Interviewer: The target is a bacterial YCII-related domain-containing protein: MPQYAAIIYASDVDPTRPEAADLMKDYNEFGEGARAVIRGGAALYPTATATTVRVTGGKGGDLVTSDGPYAETKEALTGFYLLECADLDEAVKVAARIPGAWDGAIEVRPVVDFGQ

The starting antibody Fv, with VH and VL each numbered sequentially, is: VH: QVQLQESGPGLVKPSETLSLTCTVSGGSISTKYVSWGWIRQPPGKGLEWIGSIDYLRDTSYNPSLKSRVTISVDTSKNQFSLKMNSMTAADTAVYYCARGEPFFSNFNPPAVSLAFAYWGQGTLVTVSS VL: QSALTQPPSVSGAPGQRVAISCTGSSADSGFENGIHWYQQLPRTAPKLLIYGNDERPSGVPDRFSGSQSGTSASLVITGLQPEDEADYFCQSFELSTRLSVFGTGTKVTVL

Predicted structure:
């Protein structure tokens, strides 16, 4: 059965703050309702915790790091799910129930299956 | 490795104010997303959470103690402190400082919680004339 | 403030299974955020044993496991060892209020 990445772009909130409590409850409800299709995922800390890594000069070149996310956007990458769905139509219906879809966006992309 | 150590008086007179300090080493008191807590244990009894202060300096206190507890941070000394007014014999306990870590469910759904992963060794405070 | 209810003591022989319950009130909203468990050996500080109901920190043996359903959680020790003789505490956390609550504690005795 195919897998799809559901990539969450939403407000860059701190999930450890009391004001995030209602949002976290919504994610709990989604997770319970979609348990049968969820195969993985993670919530991410705010973009202020990110470190962007580059290597200059190609393979074996110089390590360069910078604080913050690769892309600075109003809707930040806040997390993702891996979904096992029969097809894209099912994956889109599941993704529409992710809270990040309501005031952000979910990017649904098929996962490459190198074993088949 | 983060280490915590309590310091302060071992004896406090009734009605006086307890003042304890927790010194943090091997890490910063300003580490994002963590909380710094005080927990006490009367001899032979269970653990009681007193209160915590988070990385944004927001405090939360046990409702039964809130009226007489203050927790604060001194960034320059890498310390956080507990003040507890109006001490009585019932407040005799071992006092622990601890660092609270945010935890998320890995499976489903994402739940945010706080668990105390690092603890000081504890300091006994006796309230006696 | 209400503590989470635990049995005062449980006991078992070496190699046996013991279970420790942790029960909140019907109004306790902290259970949905996960229950944590601490082991306190005699004359030592508590140590985080289980977090988020069932996750083990590095160094905690897999004979320790946890579960949660509704307002009740359980810590299970299989293959009970003499060094498991300690006090065990559960703890809840409610994000909206940032309140933490410890359980009443359970003494595990190895016979």
């Amino acid at each position: 059965m195919p897998q799809y990445a559901a990539i969450i772009y939403a407000s860059d909130v701190d999930p450890t703050r009391p004001e995030a409590a209602d949002l976290m409850k919504d994610y709990n409800e989604f997770g319970e309702g979609a348990r049968a299709v969820i195969r993985g995922g993670a919530a991410l800390y705010p973009t202020a915790t990110a470190t962007t890594v580059r290597v200059t000069g190609g393979k074996g070149g110089d390590l360069v790091t910078s604080d913050g996310p690769y892309a600075e956007t109003k809707e930040a990458l806040t997390g993702f799910y891996l979904l096992e769905c029969a097809d894209l139509d099912e994956a889109v219906k599941v993704a529409a129930r992710i809270p990040g879809a309501w005031d952000g966006a979910i990017e649904v992309r098929p996962v490459v299956d190198f074993g088949q | 490795q983060v280490q915590l150590q309590e310091s302060g008086p071992g004896l406090v007179k009734p009605s006086e104010t307890l003042s304890l300090t927790c010194t943090v080493s091997g890490g910063s008191i300003s580490t994002k997303y963590v909380s710094w807590g005080w927990i006490r244990q009367p001899p032979g009894k269970g653990l009681e959470w007193i209160g915590s202060i988070d990385y944004l300096r927001d405090t939360s206190y046990n409702p039964s103690l809130k009226s007489r507890v203050t927790i604060s941070v001194d960034t320059s000394k890498n310390q956080f402190s507990l003040k507890m007014n109006s001490m009585t014999a019932a407040d005799t306990a071992v006092y622990y400082c601890a660092r609270g870590e945010p935890f998320f469910s890995n499976f489903n759904p994402p739940a945010v919680s706080l668990a105390f992963a690092y603890w000081g060794q504890g300091t006994l405070v006796t309230v006696s004339s | 403030q209400s503590a989470l209810t635990q049995p005062p003591s449980v006991s078992g022989a070496p190699g046996q299974r013991v279970a420790i319950s942790c029960t909140g009130s019907s109004a306790d909203s902290g259970f949905e955020n996960g229950i944590h468990w601490y082991q306190q050996l005699p004359r030592t500080a508590p140590k985080l044993l289980i977090y988020g109901n069932d996750e083990r920190p590095s160094g905690v043996p897999d004979r320790f496991s946890g579960s949660q359903s509704g307002t009740s959680a359980s810590l299970v020790i299989t293959g009970l060892q003499p060094e498991d003789e300690a006090d065990y505490f559960c703890q809840s956390f409610e994000l909206s209020t940032r309140l933490s609550v410890f359980g009443t504690g359970t003494k595990v005795t190895v016979l």

Every structure and binding outcome here is predicted, and none is measured.

The first design combines VH F104T and VL L95V. What happens?

Designer: The pair is predicted to be harmful. VH Phe104 originally rests against target Pro15 and Tyr45, and VL Leu95 against target Thr16, Arg17, Pro18 and Ala21. With both side chains shortened, the binder cannot be placed reliably, and neither swap can be blamed alone.

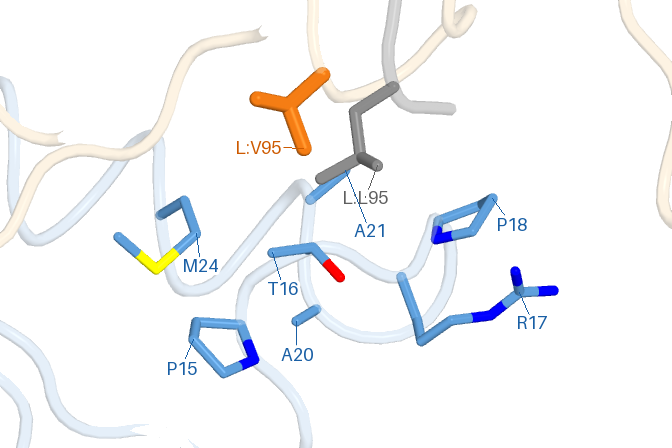
VL L95V, with the old side chain gray, the new one orange and target residues, including Thr16, Arg17, Pro18 and Ala21, blue. Throughout, dashed lines are the polar contacts of just the one model drawn; the discussion ignores those that don't recur across predictions.

Interviewer: What about VH P110F on the starting design?

Designer: It is predicted to be helpful and gives the best design so far. In CDR-H3, proline only grazes target Met24 and Asn28, whereas phenylalanine reaches target Ile8, Met24, Tyr27, Ala43 and Tyr81. Its ring probably suits this largely hydrophobic patch. Neighbouring VH Pro109 also gains target Gly41 and Ala42, though some contacts elsewhere disappear.

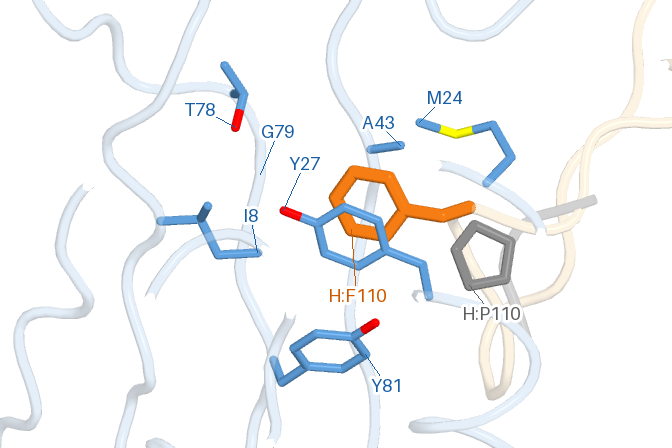
VH P110F among target Ile8, Met24, Tyr27, Ala43 and Tyr81.

Interviewer: With Phe110 carried forward in VH, how does VH P109A fare?

Designer: That swap is predicted to be harmful. Alanine still meets target Gly41 and Ala42 but loses Tyr81, which suggests it is too short here.

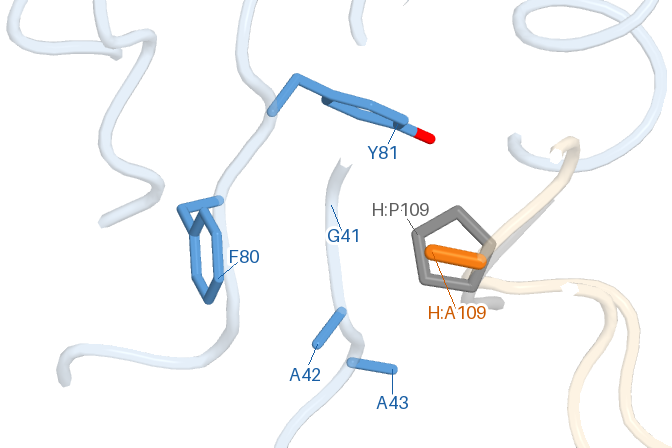
VH P109A beside target Gly41, Ala42 and Tyr81.

Interviewer: And VH N108T together with VH A111D?

Designer: This CDR-H3 pair is predicted to be harmful. VH Asn108 hydrogen-bonds to target Asn28, while threonine loses that bond and sits against target Gly31. VH Asp111 contacts target Asn28 more fully than alanine does. The lost bond or the added charge could be responsible.

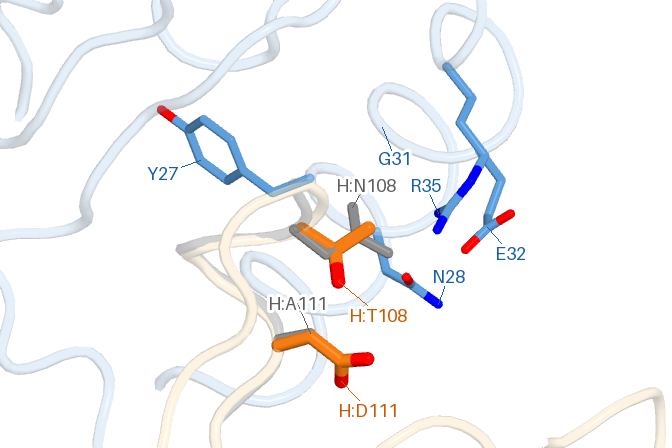
VH N108T and A111D near target Asn28 and Gly31.

Interviewer: What does VH P109M do?

Designer: It is predicted to be harmless, about level with the best design so far, so proline stays. Methionine retains target Ala42 and Tyr81 and trades Gly41 for Ala43. VH Phe110 loses target Ile8 and Tyr81, perhaps offset by new contacts from VH Tyr33 and Phe104.

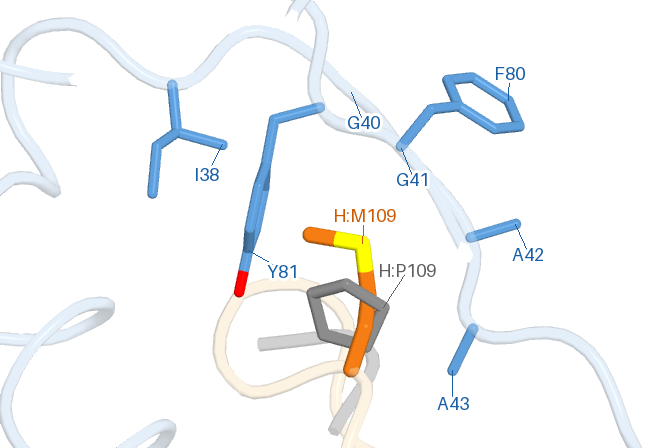
VH P109M beside target Gly41, Ala42, Ala43 and Tyr81.

Interviewer: Suppose VH P109L comes with VH F110Q.

Designer: The combination is predicted to be harmless, but brings no gain and is not kept. Leucine touches target Ala42, Ala43 and Tyr81, while glutamine gives up the ring's packing and only brushes target Met24. VH Tyr33 and Phe104 again gain contacts, but these don't fully explain why losing the ring is tolerated.

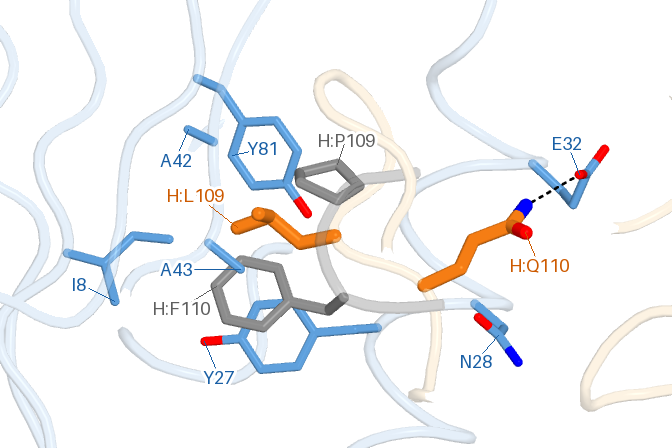
VH F110Q and P109L with target Tyr27, Ala42, Ala43 and Tyr81.

Interviewer: How about VH F110T alone?

Designer: Threonine is predicted to be harmful. Of the target patch that phenylalanine covers, it reaches only Tyr27. The lost packing plausibly matters, at least while VH 109 remains proline.

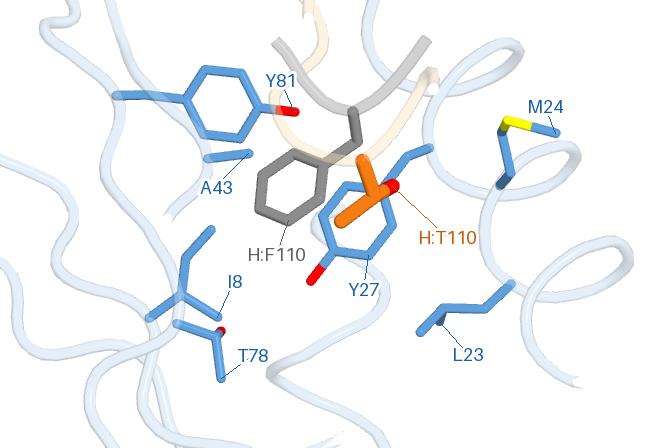
VH F110T among target Ile8, Met24, Tyr27, Ala43 and Tyr81.

Interviewer: And a design with VH L56I and VH F110P?

Designer: That change is predicted to be harmful too. In CDR-H2, isoleucine lies against target Arg17, as leucine does. The restored proline merely skims target Met24, Tyr27 and Asn28, and VH Pro109 loses target Gly41 and Ala42. Since P110F is favored on its own, reversing it is the likelier cause.

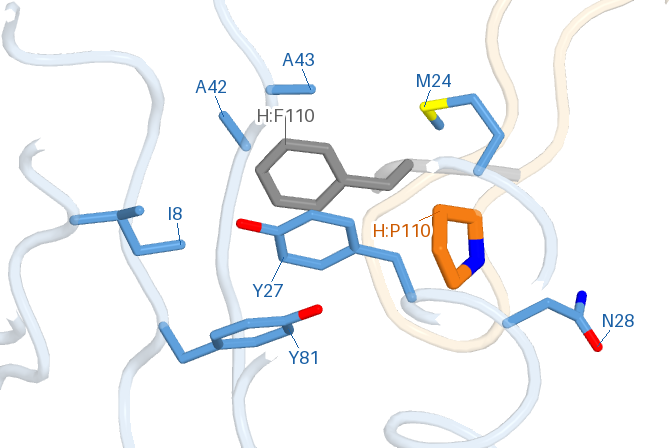
VH F110P near target Met24, Tyr27 and Asn28.

Interviewer: What comes of VH F104I plus VH P109I?

Designer: Together they are predicted to be harmful. VH Ile104 loses phenylalanine's contacts with target Thr16 and Tyr45 and scarcely reaches Ala43. VH Ile109 keeps proline's partners and adds target Ala43, but VH Phe110 loses target Tyr81. The missing ring at 104 may matter, though its effect isn't isolated.

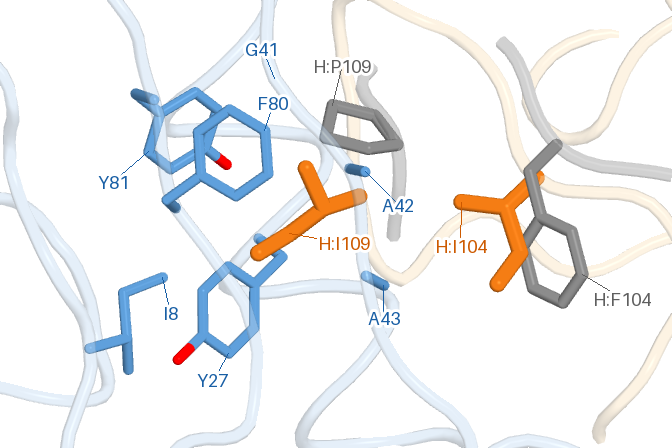
VH P109I and F104I with target Gly41, Ala42, Ala43 and Tyr81.

Interviewer: How do VH L56E and VH F103L fare together?

Designer: They are predicted to be helpful, and both join P110F in the best design so far. Glutamate puts a negative charge near target Arg17, which may be favorable, yet it hardly touches that residue, less than leucine does. Neither side chain at VH 103 contacts the target consistently, so the contacts leave the gain unexplained.

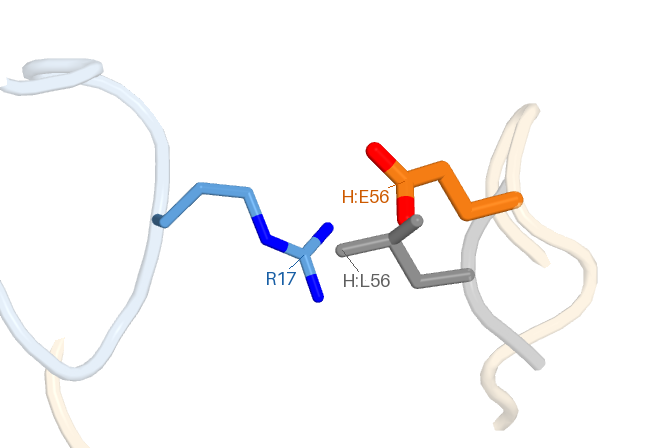
VH L56E beside target Arg17.

Interviewer: From there, what about VH P109L with VH F110Y?

Designer: This pairing is predicted to be harmful. Leucine preserves proline's contacts and adds target Ala43. Tyrosine keeps target Tyr27 and Ala43 and gains Thr78, but loses Ile8, Met24 and Tyr81. Its hydroxyl may shift the ring within the hydrophobic patch, although leucine could contribute.

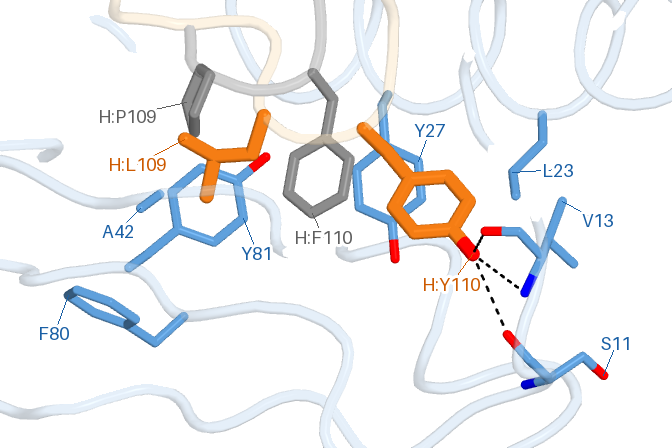
VH F110Y and P109L near target Tyr27, Ala42 and Tyr81.

Interviewer: What happens with VH G100L?

Designer: The swap is predicted to be helpful and is carried forward. Neither residue has a stable target contact, so leucine may act indirectly, perhaps by restricting CDR-H3's shape. VH Tyr33, Tyr55 and Phe104 gain target Pro46, Arg17 and Tyr45, respectively. Some contacts go, including the hydrogen bond from VH Ala111's backbone to target Asn28.

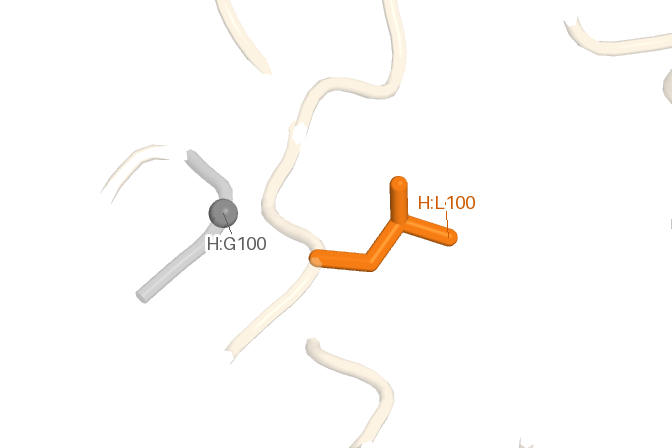
VH G100L, with no target residue close enough to be drawn.

Interviewer: And VH N108F on that design?

Designer: It is predicted to be very harmful. In the best design so far, VH Asn108 hydrogen-bonds to target Tyr81 and the backbone of Tyr27. Phenylalanine's side chain can make neither bond and lies against target Gly31, Glu32 and Arg35 instead. VH Phe104 also loses target Tyr45, and VH Phe110 loses target Thr78 and Gly79, suggesting that asparagine helps position the loop.

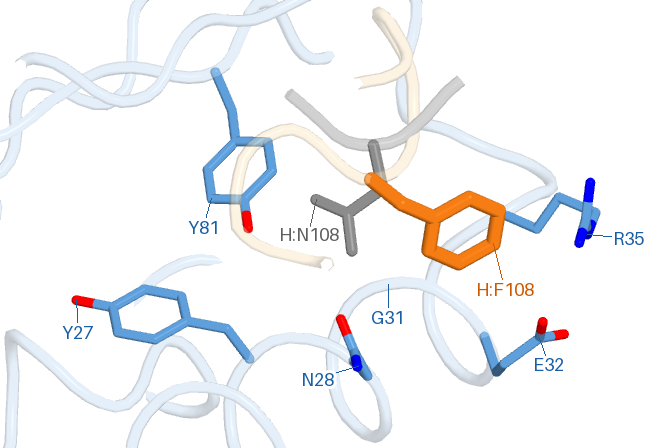
VH N108F with target Tyr27, Gly31, Glu32, Arg35 and Tyr81.

Interviewer: What about VH A111V alongside VL N33G?

Designer: These swaps are predicted to be helpful, and both are kept. Valine settles against target Asn28, which alanine only grazes. VH Phe107 gains target Gly31 and Ile38, and VH Val112 gains target Met24. VL 33, in CDR-L1, has no persistent target contact before or after. Valine's extra bulk is a plausible explanation, but an indirect effect of glycine remains possible.

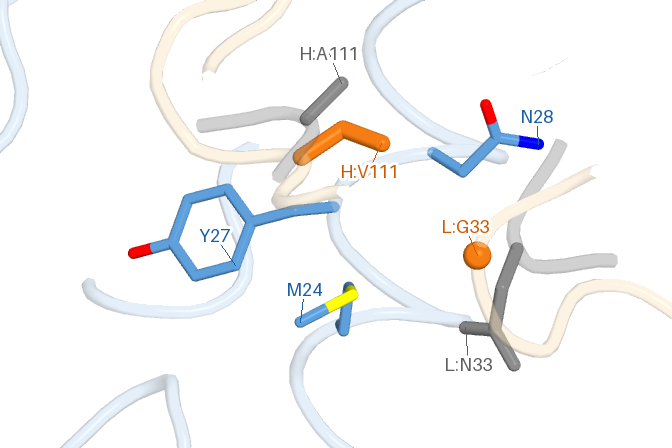
VH A111V and VL N33G, with target Met24, Tyr27 and Asn28.

Interviewer: Which design is best overall?

Designer: That one, carrying VH L56E, G100L, F103L, P110F and A111V, plus VL N33G. It is predicted to be far better than the start, with a confidently modelled interface. Its sequence is: VH: QVQLQESGPGLVKPSETLSLTCTVSGGSISTKYVSWGWIRQPPGKGLEWIGSIDYERDTSYNPSLKSRVTISVDTSKNQFSLKMNSMTAADTAVYYCARLEPLFSNFNPFVVSLAFAYWGQGTLVTVSS VL: QSALTQPPSVSGAPGQRVAISCTGSSADSGFEGGIHWYQQLPRTAPKLLIYGNDERPSGVPDRFSGSQSGTSASLVITGLQPEDEADYFCQSFELSTRLSVFGTGTKVTVL

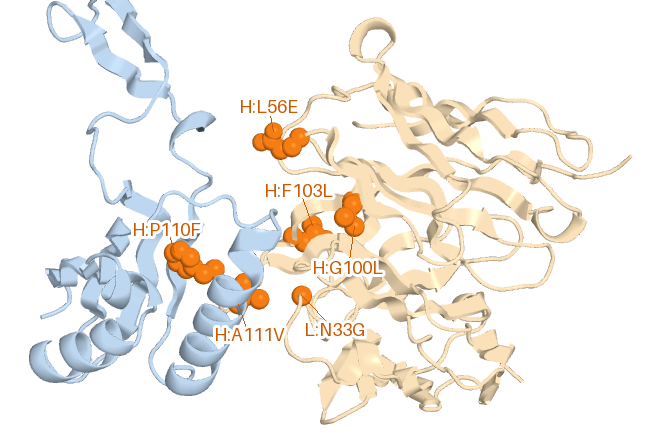
The whole final complex, with the target pale blue, the binder pale orange and side chains that differ from the start as orange spheres.

Interviewer: So what does this target want from a binder?

Designer: The predictions favor a largely hydrophobic CDR-H3 with a polar anchor, VH Asn108, bonded to target Tyr81 and the Tyr27 backbone. Phenylalanine at VH 110 covers the patch around target Ile8, Tyr27, Ala43 and Tyr81. Proline suits VH 109, beside target Gly41 and Ala42, and methionine is tolerated. VH Phe104 meets target Tyr45, while VH Phe107, Val111 and Val112 extend the packing. Leucine is favored over glycine at VH 100, even without direct contact.

Elsewhere, the favored design retains acidic VH Asp54 and Asp58 in salt bridges with target Arg17, and VH Tyr55 hydrogen-bonded to target Asp14. Aromatic VH Tyr33 lies against target Tyr45 and Pro46, and nonpolar VL Leu95 against target Pro18 and Ala21.

The predictions disfavor alanine at VH 109, threonine or proline at VH 110, and especially phenylalanine at VH 108. Shrinking VH Phe104 or VL Leu95, or introducing VH Tyr110 or Asp111, also looks risky, though that evidence comes only from paired swaps.